# Mutating a minibinder against a nuclear transport factor 2 family protein

The surface covered by this binder ran across the target's strands, over neighboring helices and out onto several loops, mixing nonpolar side chains with charged ones. The target was a nuclear transport factor 2 family protein from Pseudomonadota, and the design was a helical minibinder of 74 residues.

Target sequence: MMLVLLLAVATEAATAQPMQKAATLPSPDADKAAAIASVHAALAGISARDKRAVLAQMRPVGTATAVMEKADGTVTIRNADWNAYAGSDPGPERYEERMPDPKVEIEGAMATVSGRYTFSIDGKLGHCGFQRFDLVRDEGRWKIQNVTWSVRTWGCES

Starting binder: QDILMDIDQKGLTKADKEDYSRIFLKAIDAGASKSDMFFGDDKAILKSAAKAIGENDPDFKRLKELVKKMKAAQ

In silico complex, binder last:
């Protein structure tokens, strides 16, 4: 009777901790939806001019890279980070950023969410392009590590 | 996404940003290049706006002040 009680206690403690952590990972479909939801929450924050909502979806340190495409084929590249973004105040314009058809790929603790986007200011279409978000699973949540996007002022319909 | 616009306007007051927004849209409506106005450096922005709304327009003179202020805040 005493040997059975000792084995039961040791076995329960050893198995509960690792199994609970492994069992908290979402299903593949729910995981993809969560990665897309993180990106959509960031885009909604941009549209609302709510920097706290945007930064809540970001890693503490990360980068943004804009690839600006002119119609004559000229390309310029601009870089920023979350600290530069956090240190600026929003202007008065209403923004709308839309990415209606996101694609998502997940491998372990890495995800990519990408798609065509449009950006409007005060109800007027401003620019568009393609954007790609690189995400990592950070303490059980998808966080944006970096974003790269192209920017053009033509071909922005649908 | 336009994280860069907020960064570029660092150093402007709320009233400055309201003027910049109004003049920016005025220049676009008057025929300024969207590419220059959205993505250009300060020289490209001012050249395109000057061509569209005129160098003697009080709003162009205000835009020059604002662009200088943004550059100084870098």
């Amino acid at each position: 009777m005493m040997l059975v009680l000792l084995l039961a206690v040791a076995t329960e403690a050893a198995t509960a901790q690792p199994m609970q952590k492994a069992a908290t990972l979402p299903s593949p479909d729910a995981d993809k939806a969560a990665a897309i939801a993180s990106v959509h929450a960031a885009l909604a924050g941009i549209s609302a001019r709510d920097k706290r909502a945007v930064l809540a979806q970001m890693r503490p340190v990360g980068t943004a890279t804009a690839v600006m495409e002119k119609a004559d084929g000229t390309v310029t590249i601009r870089n920023a980070d979350w600290n530069a973004y956090a240190g600026s105040d929003p202007g008065p314009e209403r923004y709308e950023e839309r990415m209606p058809d996101p694609k998502v790929e997940i491998e372990g603790a890495m995800a990519t969410v990408s798609g065509r986007y449009t950006f409007s200011i005060d109800g007027k279409l401003g620019h568009c392009g393609f954007q790609r978000f690189d995400l990592v699973r950070d303490e059980g949540r998808w966080k944006i590590q970096n974003v790269t996007w192209s920017v053009r002022t033509w071909g922005c319909e649908s | 996404q336009d994280i860069l616009m907020d960064i570029d306007q660092k150093g402007l007051t709320k009233a400055d940003k309201e003027d910049y927004s109004r003049i920016f849209l005025k220049a676009i409506d008057a025929g300024a290049s969207k590419s220059d106005m959205f993505f250009g450096d300060d020289k490209a922005i001012l050249k395109s706006a000057a061509k569209a709304i005129g160098e003697n327009d009080p709003d162009f003179k205000r835009l020059k002040e604002l662009v200088k202020k943004m550059k100084a805040a870098q």

Every structure and binding outcome here was computed, and none was measured. In each round, a script mutated the parent sequence, meaning the best binder so far.

## Round 1: glutamine 1 to phenylalanine

What happened with glutamine 1 to phenylalanine was that predicted binding went up sharply. At the binder's N-terminal tip, Gln1 had rested only against the target's Trp149. Phe1 reached into a pocket lined by target residues Ile46, Val54, Met58, Phe133, Val147 and Trp149, while its backbone hydrogen-bonded to Glu97 and Gln131.

Burying a nonpolar ring among these greasy side chains probably drove the gain. The binder's neighboring Asp2 and Ile3 also picked up contacts, and this variant became the parent sequence.

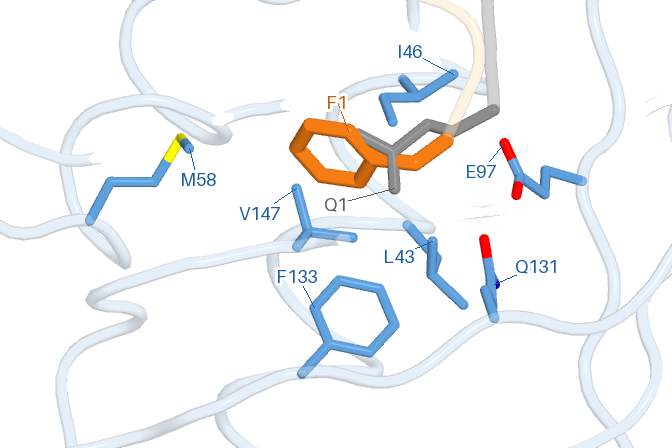
Glutamine 1 (gray) to phenylalanine (orange), with target residues in blue, including Ile46, Met58 and Phe133. These views use one predicted model apiece and draw its polar contacts as dashes; the description keeps to bonds found in a majority of the models.

## Round 2: serine 35 to aspartate

This round tried serine 35 to aspartate; binding held about steady, per the model. In the binder's third helix, Ser35 had only grazed the target's Lys70 and Thr153. Aspartate leaned on Lys70 and hydrogen-bonded to Thr153 and the target's Ala71 backbone. Binder residues Asp2 and Lys34 lost hydrogen bonds, perhaps canceling the benefit. The parent sequence stayed.

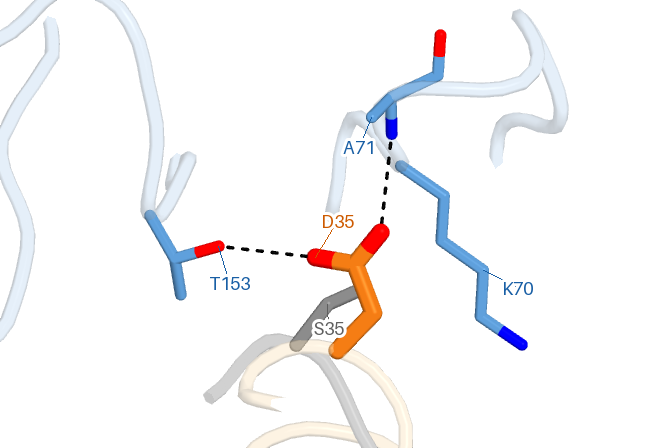
Serine 35 to aspartate, beside target residues Lys70, Ala71 and Thr153.

## Round 3: aspartate 6 to leucine, aspartate 36 to threonine, phenylalanine 38 to methionine

All told, the variant with Leu6, Thr36 and Met38 was predicted to bind far more weakly. The binder's Asp6 had formed salt bridges with target Arg49 and Lys51, Asp36 had brushed target Lys70, and Phe38 had covered target Ile121, Gly126 and His127. Leucine cannot make salt bridges, but the variant could not be placed reliably, leaving the cause uncertain.

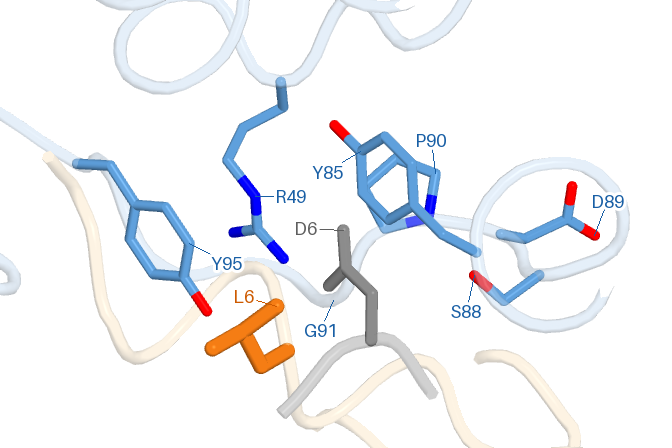
Aspartate 6 to leucine, with the variant laid onto the parent's pose near target Arg49, Tyr85 and Ser88.

## Round 4: isoleucine 3 to methionine, aspartate 8 to leucine, serine 35 to lysine

Met3, Leu8 and Lys35 together: a far worse predicted binder. In the binder's first helix, Met3 stayed on target Tyr85 and traded Ala80 for Trp82. Leu8 gave up aspartate's salt bridge to target Arg78, while Lys35 remained at the fringe. The missing charge pair was a plausible culprit, though that mutation was never tested alone.

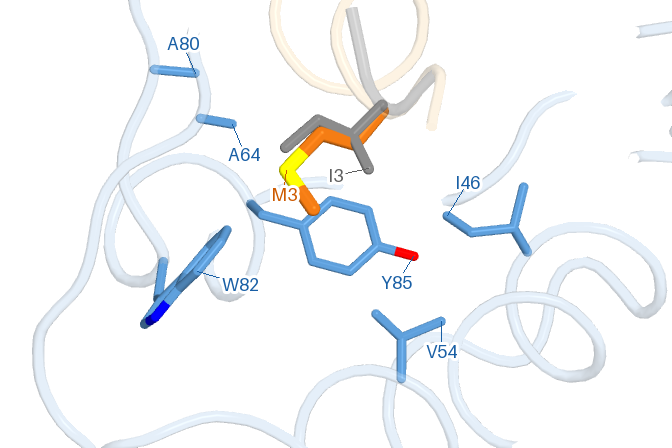
Isoleucine 3 to methionine, near target Ala80, Trp82 and Tyr85.

## Round 5: phenylalanine 1 to tyrosine, isoleucine 3 to phenylalanine, lysine 10 to leucine

With Tyr1, Phe3 and Leu10, predicted binding went down. The binder's Tyr1 left the pocket and merely skimmed target Phe119, His127 and Trp149. Phe3 spread over target Ala64, Trp82, Tyr85 and Trp149, and Leu10 settled against target Ser88. Tyrosine's hydroxyl may have suited the pocket poorly, or the new ring at position 3 may have crowded it out.

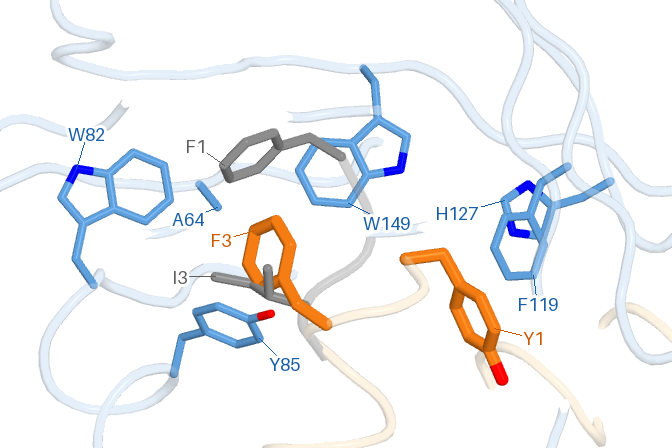
Phenylalanine 1 to tyrosine and isoleucine 3 to phenylalanine, with the old binder laid onto the new pose near target Trp82, Phe119 and Trp149.

## Round 6: isoleucine 7 to alanine, lysine 34 to arginine, aspartate 36 to glutamine

Ala7, Arg34 and Gln36 were tried together; modeled binding dropped. Ala7 still met target Ala84 and Tyr85, although with less nonpolar surface than isoleucine. Arg34 kept lysine's contacts and added a hydrogen bond to the target's Gly126 backbone, and Gln36 stayed peripheral. The binder's Phe1 also slipped off target Val54, so looser N-terminal packing may have contributed.

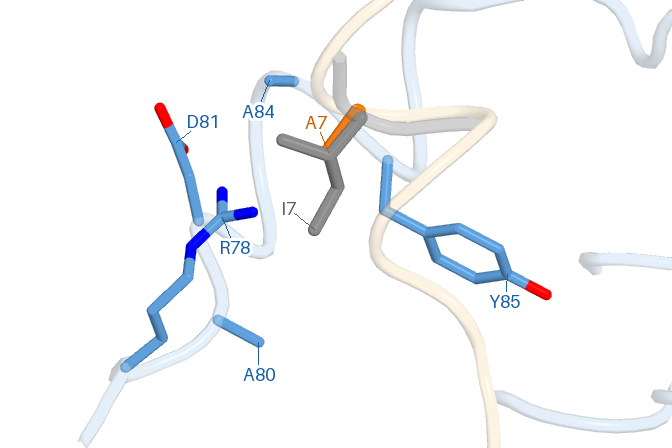
Isoleucine 7 to alanine, facing target Ala80, Ala84 and Tyr85.

## Round 7: leucine 4 to tryptophan, isoleucine 7 to histidine, serine 21 to valine

Overall, the variant with Trp4, His7 and Val21 was expected to bind far more weakly. Leu4 had lain against target Arg78 and Trp149, Ile7 had met target Ala84 and Tyr85, and Ser21 had hydrogen-bonded to target Glu93. Added bulk, added polarity or the lost hydroxyl could each have hurt, and no trustworthy pose emerged to distinguish them.

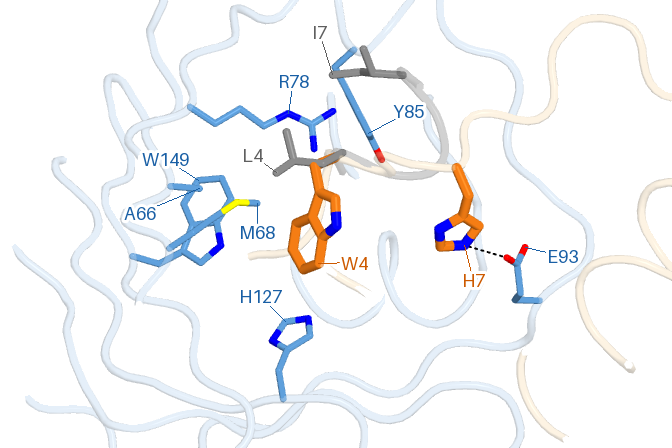
Leucine 4 to tryptophan and isoleucine 7 to histidine, with target Arg78, Tyr85 and Trp149.

## Round 8: aspartate 2 to phenylalanine, aspartate 8 to alanine, leucine 25 to arginine

Phe2, Ala8 and Arg25 made a worse binder in the model. The pose shifted: whereas Asp2 had sat by target Phe119 and His127, Phe2 entered the pocket around Ile46, Val54 and Met58. The binder's Ile3 and Leu4 lost packing contacts, and Ala8 lost the bridge to target Arg78. Arg25 paired with target Glu93 but approached the like-charged Arg49. The rearrangement apparently cost more than it returned.

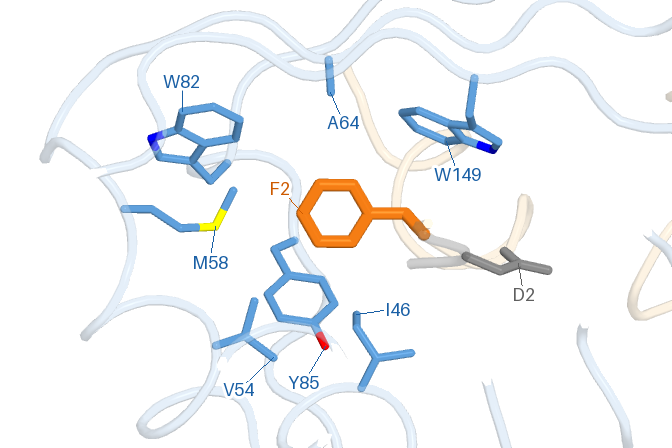
Aspartate 2 to phenylalanine, among target Ile46, Val54, Met58 and Trp82.

## Round 9: isoleucine 7 to threonine

What isoleucine 7 to threonine did was lower predicted binding. Ile7 had nestled against Ala84 and Tyr85 on a target helix, and threonine hardly reached them. The binder's Leu4 also lost its hold on target Trp149. This single mutation suggested that a smaller, more polar side chain was a poor match for the patch.

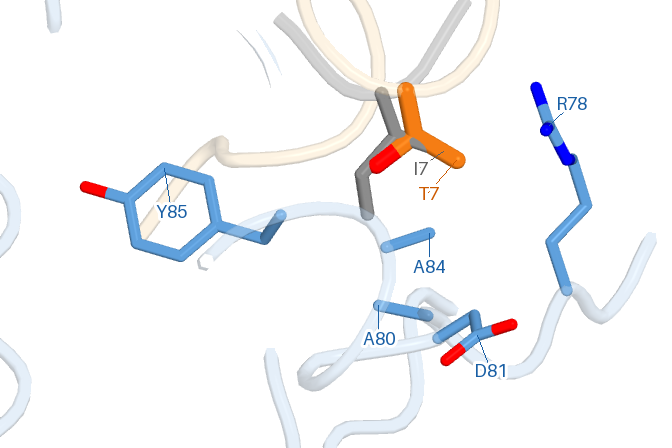
Isoleucine 7 to threonine, next to target Ala84 and Tyr85.

## Round 10: phenylalanine 1 to isoleucine

This round tried phenylalanine 1 to isoleucine; binding fell, per the model. Ile1 kept the backbone hydrogen bonds and still touched target Ile46, Phe133, Val147 and Trp149, but no longer reached Val54 or Met58. Being nonpolar was apparently not enough, as the smaller side chain filled less of the pocket.

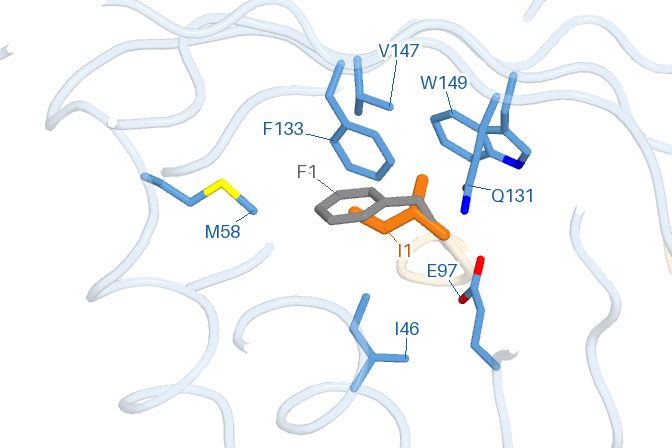
Phenylalanine 1 to isoleucine, with target Ile46, Met58, Phe133 and Trp149.

## Round 11: aspartate 8 to glutamate, phenylalanine 24 to arginine, phenylalanine 38 to leucine

All told, the variant with Glu8, Arg24 and Leu38 was predicted to bind more strongly. In the binder's second helix, Phe24 had made no lasting contact, whereas Arg24 formed a salt bridge with target Glu93. Glu8 preserved the bridge to target Arg78, and Leu38 stayed on target Ile121 and Gly126 while releasing His127.

The new charge pair was an appealing explanation, but the mutations arrived together and none could be credited alone. All three were carried into the new parent sequence.

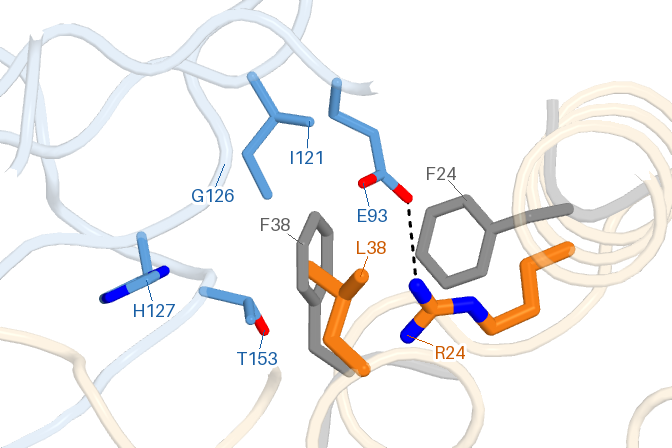
Phenylalanine 38 to leucine and phenylalanine 24 to arginine, with target Glu93, Ile121 and Gly126.

## Round 12: aspartate 2 to glutamate, leucine 4 to valine, isoleucine 7 to valine

Glu2, Val4 and Val7: essentially no change in predicted binding. Glu2 retained the hydrogen bond to target His127, Val4 still met target Arg78 and Trp149, and Val7 held target Ala84 and Tyr85 while adding Ala80. Each swap preserved its side chain's chemistry, which probably explained the tolerance. They were not carried forward.

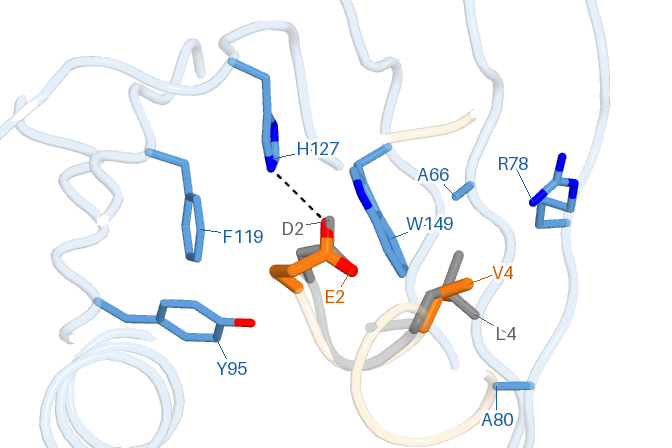
Aspartate 2 to glutamate and leucine 4 to valine, near target Arg78, His127 and Trp149.

## Round 13: serine 21 to glutamate

With serine 21 to glutamate, computed binding went down steeply. The binder's Ser21 had hydrogen-bonded to Glu93 in a target loop. Glutamate lost that bond and put a negative charge near both Glu93 and the target's Asp122, making repulsion the likely cause. Binder residues Asp2 and Lys34 lost hydrogen bonds too.

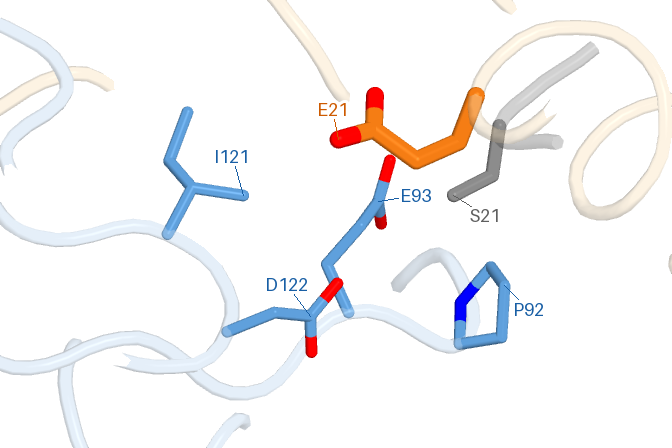
Serine 21 to glutamate, beside target Glu93 and Asp122.

## Round 14: phenylalanine 1 to aspartate

Phenylalanine 1 to aspartate was tried; modeled binding dropped. Asp1 still made backbone hydrogen bonds, but of the ring's broad nonpolar packing only the contact with target Ile46 survived. Its charge also sat close to the target's acidic Glu97. An underfilled pocket and repulsion probably both played a part.

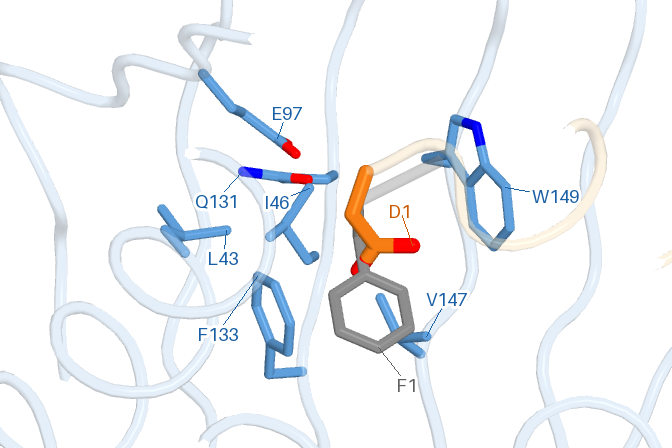
Phenylalanine 1 to aspartate, with target Ile46, Glu97 and Gln131.

## Round 15: isoleucine 7 to leucine, lysine 10 to threonine, lysine 17 to leucine

Taken together, Leu7, Thr10 and Leu17 gave far weaker predicted binding. Ile7 had rested on target Ala84 and Tyr85, and Lys10 had scarcely met target Gly87. Lys17 had hydrogen-bonded to the target's Asp89 backbone, which leucine's side chain cannot do. Without a dependable pose for the variant, contacts could not settle the cause.

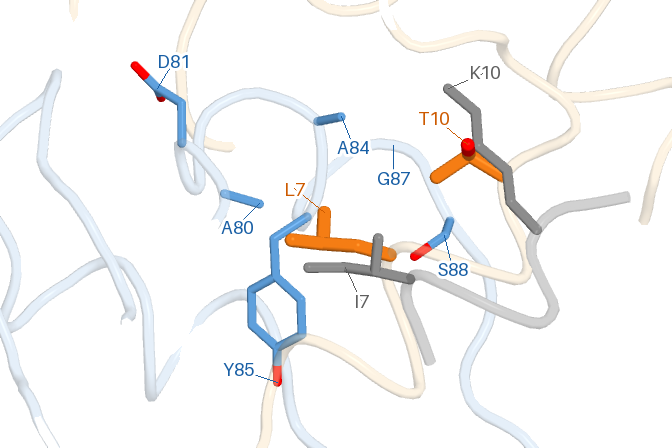
Isoleucine 7 to leucine and lysine 10 to threonine, with target Ala84, Tyr85 and Gly87.

## Round 16: lysine 17 to methionine

Lysine 17 to methionine: a far worse binder by prediction. Methionine resembles lysine in shape but lacks its charged amino group. It lost the bond to the target's Asp89 backbone and the packing against Gly91, only brushing Ala86. The binder's Glu8 and Asp36 also lost salt bridges, suggesting that Lys17 helped position the wider interface. Its removal may also have hurt in round 15.

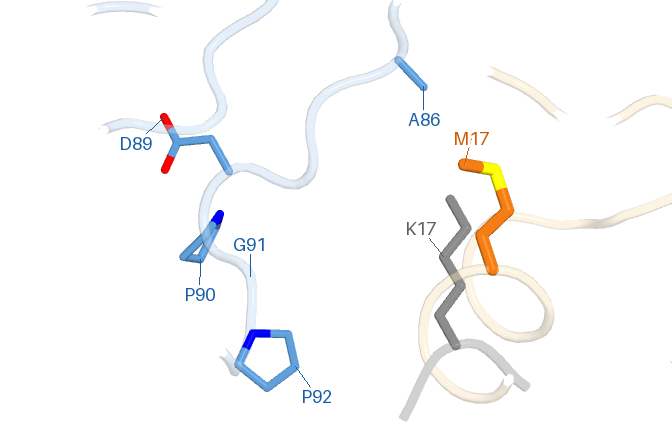
Lysine 17 to methionine, near target Ala86, Asp89 and Gly91.

## Round 17: aspartate 2 to phenylalanine

What happened with aspartate 2 to phenylalanine alone was that predicted binding went down. The ring lay against target Tyr95, Phe119 and His127 but gave up aspartate's hydrogen bond to His127, and the binder's Met5 lost contact with Tyr95. The ring seemed to take over a neighbor's contact at the price of a polar bond.

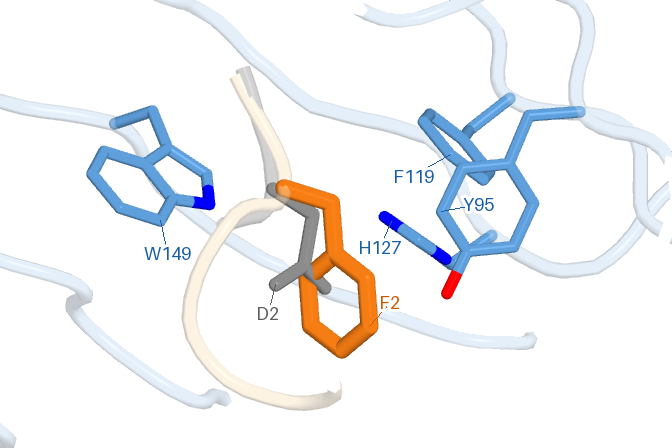
Aspartate 2 to phenylalanine, beside target Tyr95, Phe119 and His127.

## The best design

The variant from round 11 ranked highest, with a confidently modeled interface and far better predicted binding than the start. It carried glutamine 1 to phenylalanine, aspartate 8 to glutamate, phenylalanine 24 to arginine and phenylalanine 38 to leucine.

Final binder: FDILMDIEQKGLTKADKEDYSRIRLKAIDAGASKSDMLFGDDKAILKSAAKAIGENDPDFKRLKELVKKMKAAQ

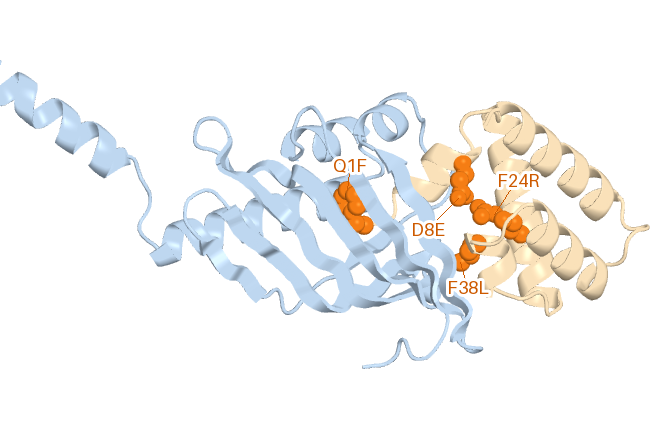
The final complex, with the target pale blue, the binder pale orange and side chains that differ from the start as orange spheres.

## What this target wants from a binder

Above all, the predictions favored phenylalanine at binder position 1, filling the target's nonpolar pocket. Isoleucine, glutamine and aspartate all did worse, as did a combination containing tyrosine. Position 2 favored an acidic residue able to hydrogen-bond to target His127. Nonpolar side chains at positions 3, 4 and 7 supplied the first helix's packing, with valine tolerated at 4 and 7.

Farther along the binder, the predictions favored Lys17 against the target's Asp89 backbone and a small, uncharged Ser21 beside target Glu93. The best design also paired acids at positions 6 and 8 with target Arg49 and Arg78, set Arg24 against target Glu93, and packed nonpolar Leu38 and Phe39 against the target's strands, though none of these was tested alone.

The changes to avoid, by these predictions, were underfilling the pocket, placing negative charge near the target's Glu93, Glu97 or Asp122, putting phenylalanine at binder position 2, making position 7 polar, and stripping the amino group from position 17.